Scientist: The target is a TIR domain-containing protein from Bacteroidota, with the sequence MEGINRALKSQTLNKSPRIFESISNDDVPCVFISYQRKDEEYAEEVANYITSKQLDVYFDLEDNDLKQQNQIANPKGVTNAIKKGLNQSQYIIVIVSPNTYRSLWVPFEVGYAFDKKGEKMKILRHKGIEKSRMPDYLKVKELLQGTISLNRFLDSIRKENLIYESLEKGGKIKSFSSFNSNPLNKYLDNE

The starting binder is MTKEELLKWFVDTFAKFLKESKDESLSEEDRKDARAFLKGKADAREIIIENYDITEEDIDEELDRKYGMKGEMEKFIEEIKNE

Computed backbone of the complex, before any changes:
Amino acid sequence: MEGINRALKSQTLNKSPRIFESISNDDVPCVFISYQRKDEEYAEEVANYITSKQLDVYFDLEDNDLKQQNQIANPKGVTNAIKKGLNQSQYIIVIVSPNTYRSLWVPFEVGYAFDKKGEKMKILRHKGIEKSRMPDYLKVKELLQGTISLNRFLDSIRKENLIYESLEKGGKIKSFSSFNSNPLNKYLDNE
Amino acid sequence: MTKEELLKWFVDTFAKFLKESKDESLSEEDRKDARAFLKGKADAREIIIENYDITEEDIDEELDRKYGMKGEMEKFIEEIKNE
């Protein structure tokens, strides 16, 4: 059973079994996917990858559209959307790409998310962004370079709940790091 | 986020990262990260002034009032201009 997108009412109201019978809804870790509209397809595939490995996401197309459309005209709307996603999740991944990494709102979002989440905030680098061209505020230890570092982070999230470790040892689920082929390879380096 | 919440957050985190960037008890990596976030705040400052009713003087006054850091934001901005 996959994780859910907590931003979709149909998935939060559905009484279907969670990932496993022995794990409660409140115990499933949730990752907020913060992204700009130009990155929607990429961000959605990241979200689907995460839910396919038994974690929840907060991935809200409507809040992100508001963020993108109103950055100049409605800064309170942008900051409220970020706060809403952070309140719904324990972790955040900030998506950046060649088309978005220099957006004026990225330094605000990254700084705010790090203040609220610390090491539970990560920045995911798209392979199209040259490392030497990244702004200094993205060159932090919280930067995920590609699939390997992303998987290591996601595995660390699951390890905080002992039920995932037990299920891995029983062969009922596999760690993120055990996959040799990654559907995100078209967006991410193998780092 | 209200104007007051944003000003408080901006000032508090500037003060925090400025102190951390100079804190010898933190690792070199943590000090570098703190400075990276300070550079991000310099960029974010322009958005805040343009889009909220918050001035450079509001920021400086709150920094001074709460942390005794009069002029530190402007000093930092000038420092990074010369890099």

Colleague: Every structure and binding outcome here is a computed prediction, with nothing measured in an assay.

Scientist: Is the design with binder mutations E29L and A36V predicted to be better, worse or the same as the start?

Colleague: Far worse. In the binder's second helix, E29 lies against the target's K141, and A36 just grazes the target's D136, Y137 and V140. Leucine gives up a negative charge near a lysine, while branched valine may crowd that spot. The variant has no reliable placement on the target, so these are inferences. The start remains the running best.

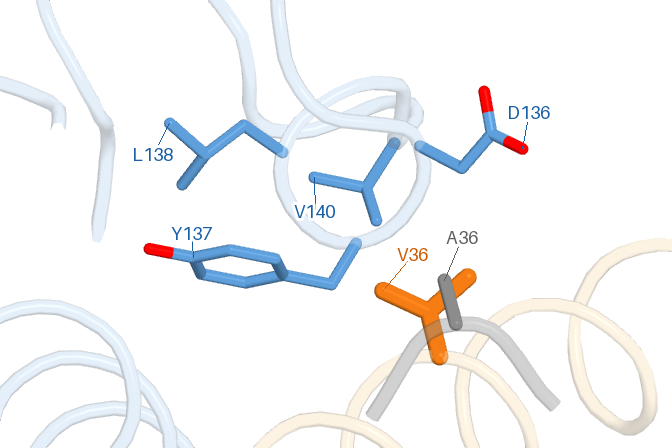
A36V beside target D136, Y137, L138 and V140, with the old side chain gray, the new one orange and target residues blue. Here and below, any dashes link polar atoms that lie close in one sampled model; the discussion ignores those that don't recur across predictions.

Scientist: Are A36G and F37V likely to make the binder stickier?

Colleague: No, likely far less sticky. The binder's F37 rests on a hydrophobic patch formed by the target's V110, F114 and V140. Valine probably cannot reach across it, and glycine next door may loosen the helix. No dependable pose emerges, and either mutation could be responsible.

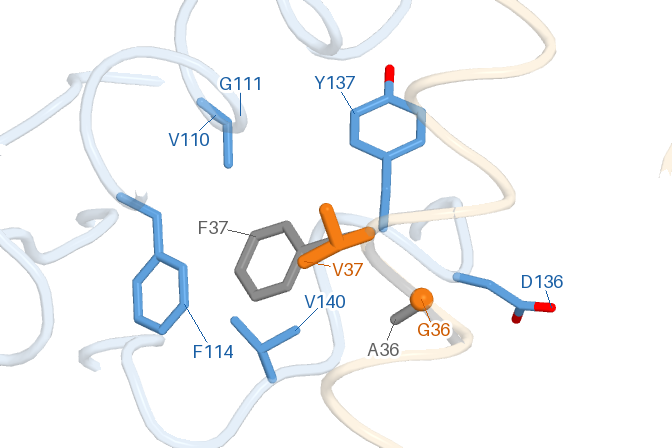
F37V and A36G, laid onto the earlier pose, near target V110, G111, F114, D136, Y137 and V140.

Scientist: Is predicted binding lower or higher after W9K and T13S?

Colleague: Much lower. In the binder's first helix, W9 packs against the target's F108 and Y112 and hydrogen-bonds to its D115, which the binder's T13 also touches. Lysine could pair with an aspartate, but offers no ring to those aromatic neighbours. That may be the cost, though the pose is uncertain and the mutations come together.

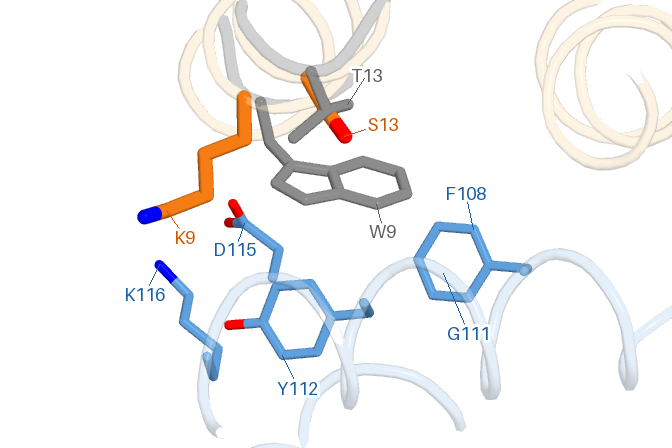
W9K and T13S, laid onto the earlier pose, with target F108, Y112 and D115 among the neighbours.

Scientist: How does the design with F10H and S21A fare in the predictions?

Colleague: It fares better and becomes the running best. Both positions are in the first helix, and neither keeps a steady hold on the target before or after. Elsewhere, the binder's F37 gains contact with the target's M121. The helix may settle differently, but the contacts don't show how, or which mutation helps.

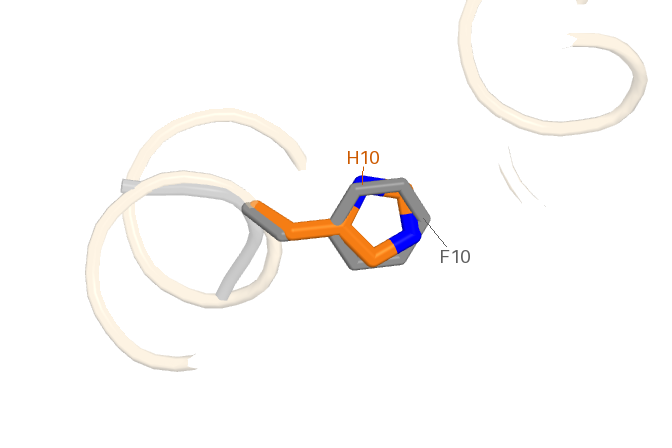
F10H, with no target residue close enough to be drawn.

Scientist: With D30G and I47L added, is the prediction better, worse or the same?

Colleague: Far worse. At one end of the second helix, the binder's D30 forms a salt bridge with the target's K141. Toward the other, I47 packs against the target's L104 and W105. Glycine cannot make that bridge, and leucine, though hydrophobic, branches differently and may fit less well. With no trustworthy pose, I can't separate these effects.

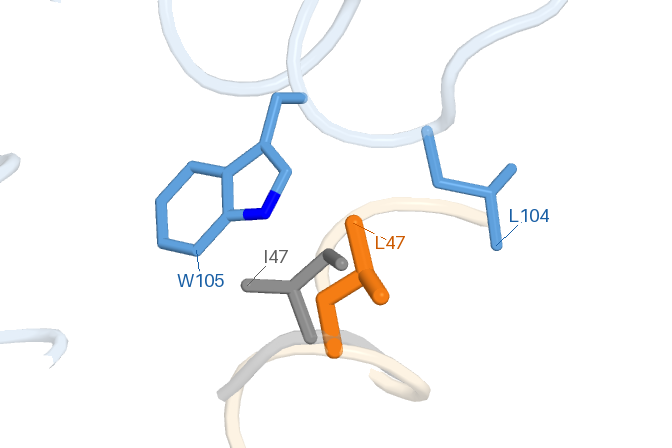
I47L, laid onto the earlier pose, beside target L104 and W105.

Scientist: Would E46P and N51Q be expected to make it stickier?

Colleague: No, far less sticky in the prediction. In the running best, the binder's E46 leans on the target's L104, and N51 on its P75. Proline lacks the backbone NH that a helix needs, so it could distort the second helix. Glutamine's extra length may also matter. The variant finds no convincing position.

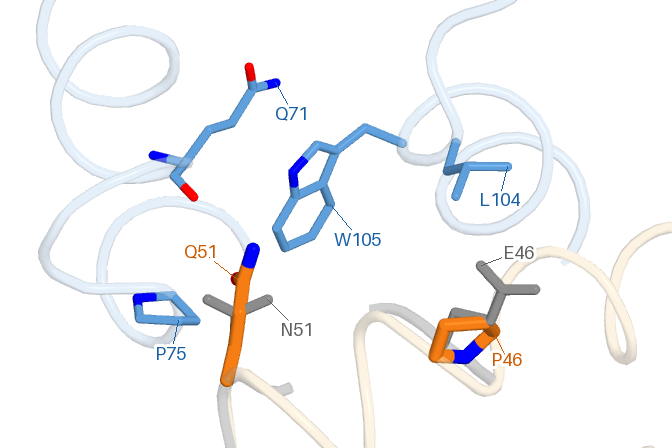
N51Q and E46P, laid onto the earlier pose, near target Q71, P75, L104 and W105.

Scientist: Do K39E and Y52W lower or raise the computed binding?

Colleague: They lower it sharply. The binder's K39 makes a salt bridge with the target's D136, so glutamate would turn attraction into repulsion. Y52, in the loop after the second helix, packs on the target's P75 and K76 and hydrogen-bonds to their backbone and to T79. Tryptophan is bulkier and lacks its hydroxyl. Either could explain the result, but the new pose is too uncertain to tell.

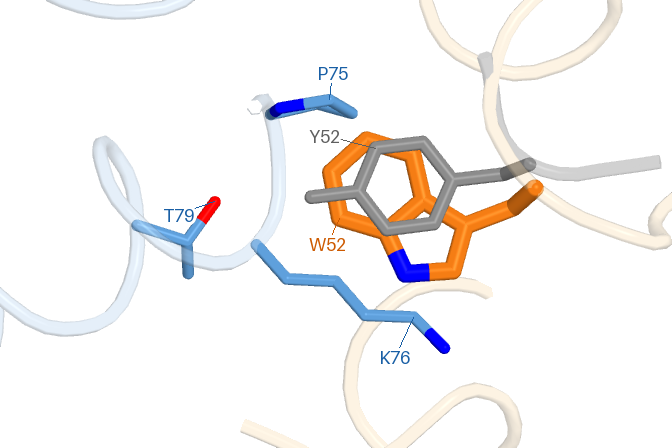
Y52W beside target P75, K76 and T79.

Scientist: How is the design with D33Q and Y52S predicted to fare against the running best?

Colleague: Far worse. The binder's D33 touches the target's V140 and holds K141 through a backbone hydrogen bond and a salt bridge, while sitting near the like-charged E142. Glutamine keeps the packing and backbone bond and hydrogen-bonds to E142, but loses the salt bridge. Serine at 52 makes no lasting contact. The pose shifts, parting the binder's M1 from the target's K83, and F37 from the target's M121. The lost charge and lost ring are both plausible causes.

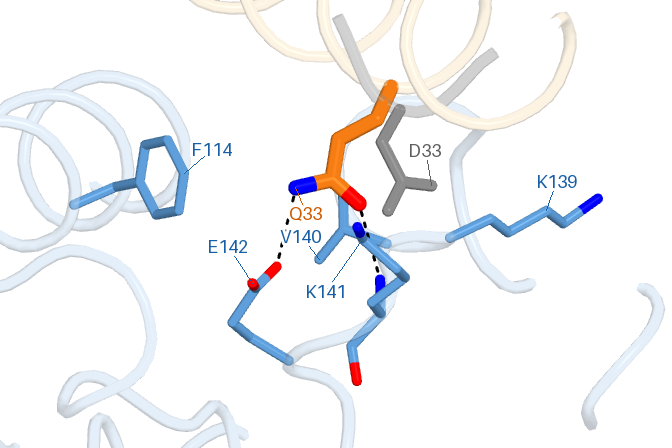
D33Q with target F114, K139, V140, K141 and E142.

Scientist: Do T13S and D58E come out better, worse or the same in the prediction?

Colleague: Better, and both are carried forward. Serine only brushes the target's D115, where threonine packed against it. Meanwhile the binder's K16 gains a salt bridge to D115, and A36 packs on the target's D136. Dropping a methyl group may make room around D115. Position 58, in the third helix, has no steady target contact either way, but its contribution can't be excluded. Evidently T13S can be tolerated, which points toward W9K in the earlier pair.

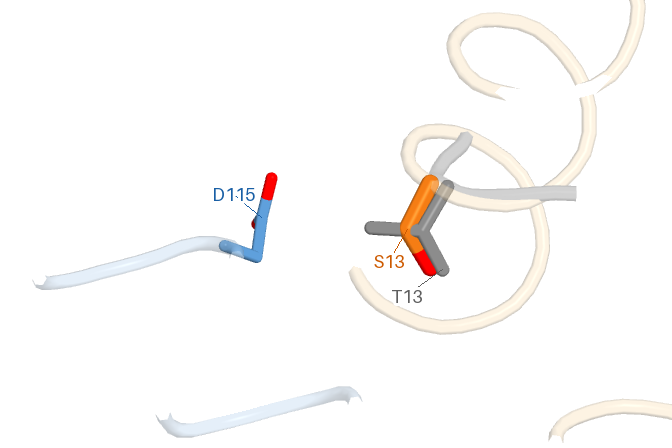
T13S beside target D115.

Scientist: Is W9Y likely to make the binder stickier?

Colleague: Yes, likely stickier, and this is the new running best. Tryptophan packed on the target's F108, G111 and Y112. Tyrosine leaves F108, packs on Y112 and D115, keeps a hydrogen bond to D115 and adds bonds to the backbone of G111 and Y112. Around it, the binder's S13 now hydrogen-bonds to D115, F17 packs against it and K41 forms a salt bridge with it, although A36 loses the target's D136. A smaller ring with a hydroxyl seems to let the binder close around that aspartate.

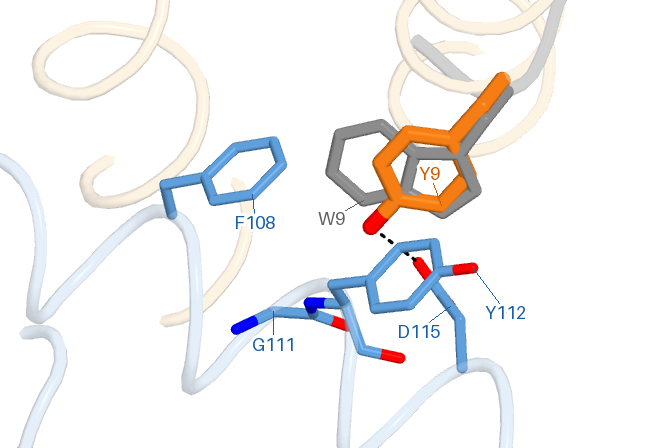
W9Y with target F108, G111, Y112 and D115.

Scientist: Is modelled binding lower or higher after S13T and I47V?

Colleague: Much lower. Restoring threonine puts a methyl group back where the binder's S13 now hydrogen-bonds to the target's D115, which may crowd it. Valine shortens the side chain resting on the target's L104 and W105, and may leave a gap. No credible pose is available to distinguish the two.

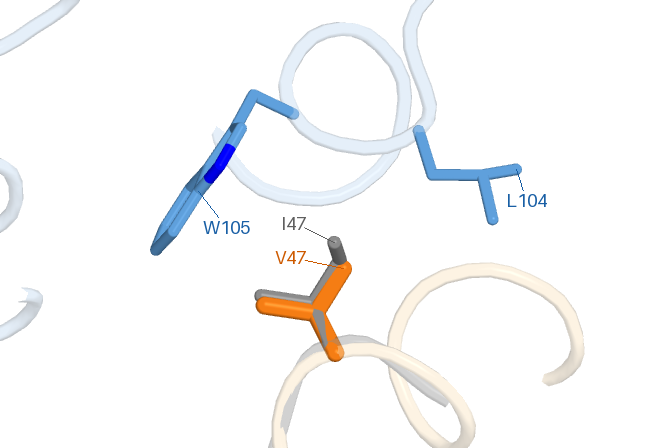
I47V, laid onto the earlier pose, beside target L104 and W105.

Scientist: How does D33I fare in the predictions?

Colleague: It fares far worse, and this mutation is made alone. Isoleucine might suit the target's V140, but its side chain can supply neither the salt bridge to K141 nor the hydrogen bond to that residue's backbone. The pose becomes unreliable. Since the glutamine variant also lacked the charge, I infer that an acid suits this spot despite the target's nearby E142.

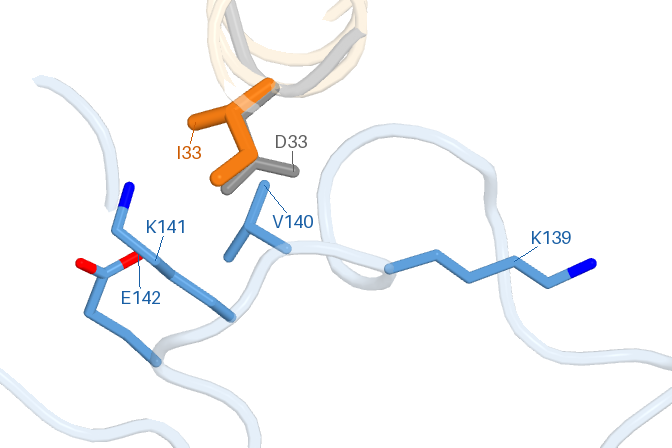
D33I, laid onto the earlier pose, near target K139, V140, K141 and E142.

Scientist: Is L6F predicted to be better, worse or the same as the running best?

Colleague: Far worse. L6, in the binder's first helix, packs against the target's F108. Another aromatic ring might seem a natural partner, but the variant cannot be placed with any certainty. Phenylalanine is probably too large or rigid for the space leucine fills.

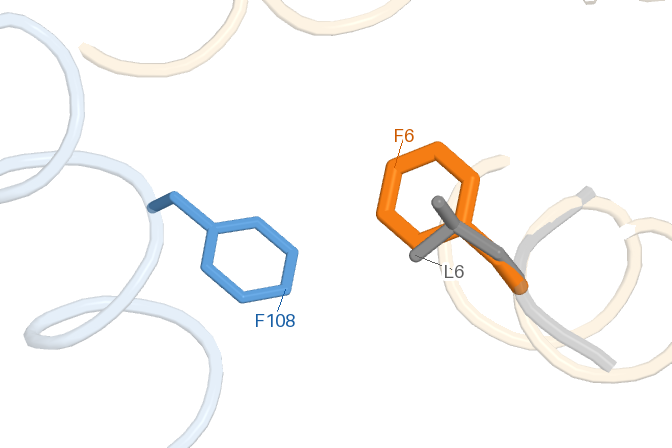
L6F, laid onto the earlier pose, beside target F108.

Scientist: Should we expect a stickier binder from F37R and G40W?

Colleague: No, likely much less sticky. Arginine keeps the binder's contact with the target's F114 and V140 and adds a salt bridge to E142, but loses M121. Glycine at 40 only skimmed the target's P107 and Y137, whereas tryptophan packs on V110, G111 and F114. Yet the pose shifts, and the binder's M1 loses its backbone hydrogen bonds to the target's T79 and N80 and its packing on K83. The added bulk may wedge the partners apart, or the charge may suit that hydrophobic patch poorly.

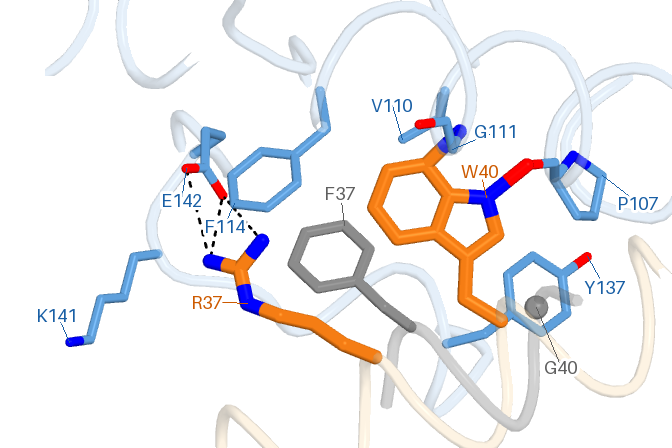
F37R and G40W, with target V110, G111, F114 and E142 among the neighbours.

Scientist: After Y9N and E29M, is predicted binding lower or higher?

Colleague: Far lower. The binder takes up a different pose. Asparagine barely reaches the target's F114 and D115, without tyrosine's packing and hydrogen bonds. Methionine at 29 lies against the target's R102, where glutamate lay against K141. This fits a need for a ring at 9, although both designs that replace E29 also do badly, so neither mutation can be singled out.

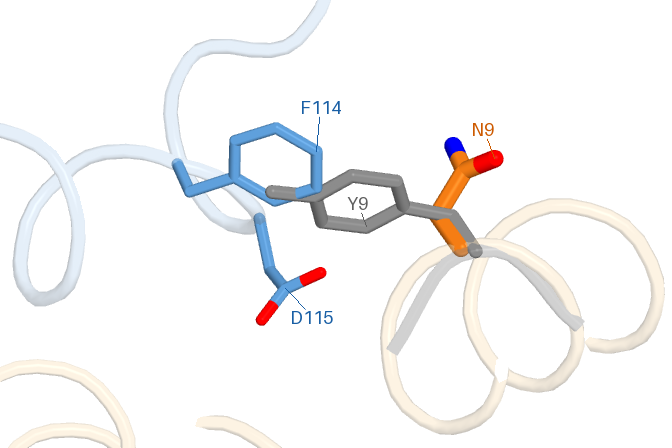
Y9N near target F114 and D115, with the old binder laid onto the new pose.

Scientist: And how is E46D predicted to fare?

Colleague: Far worse, with no well-defined pose. The charge is unchanged, but the binder's side chain at 46 is a carbon shorter. It may no longer reach the target's L104, and aspartate is also less comfortable in a helix. Like the proline variant, it suggests that reach and helix stability matter here.

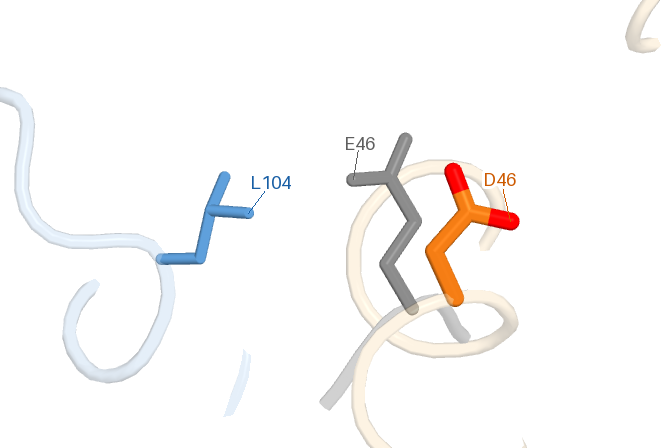
E46D, laid onto the earlier pose, beside target L104.

Scientist: Which design is best overall?

Colleague: The one carrying W9Y, F10H, T13S, S21A and D58E. It is predicted to bind far better than the start, with a confidently modelled interface. Its sequence is MTKEELLKYHVDSFAKFLKEAKDESLSEEDRKDARAFLKGKADAREIIIENYDITEEEIDEELDRKYGMKGEMEKFIEEIKNE

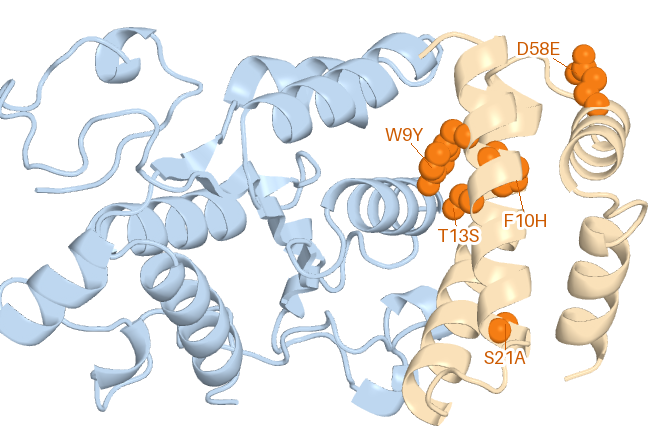
The final complex, with the target pale blue, the binder pale orange and side chains that differ from the start as orange spheres.

Scientist: So what does this target want from a binder?

Colleague: The predictions favor surrounding the target's D115 with hydrogen-bond donors and positive charges: tyrosine at binder position 9, serine at 13, and lysines at 16 and 41. They favor closely fitted hydrophobic side chains too, with L6 on the target's F108, F37 on F114, M121 and V140, and I47 on L104 and W105, beside the binder's E46.

At the edges, they favor acids at binder positions 30 and 33 for the target's K141, lysine at 39 for D136, and M1 and Y52 against the target helix bearing P75 and T79.

The clearest things to avoid, from single mutations, are a bulky ring at 6, a hydrophobic replacement for D33 and a shorter acid at 46. Paired mutations argue less firmly against losing the rings at 9, 37 and 52, reversing the charge at 39, adding bulk at 40, or putting proline or extra glycine in the second helix.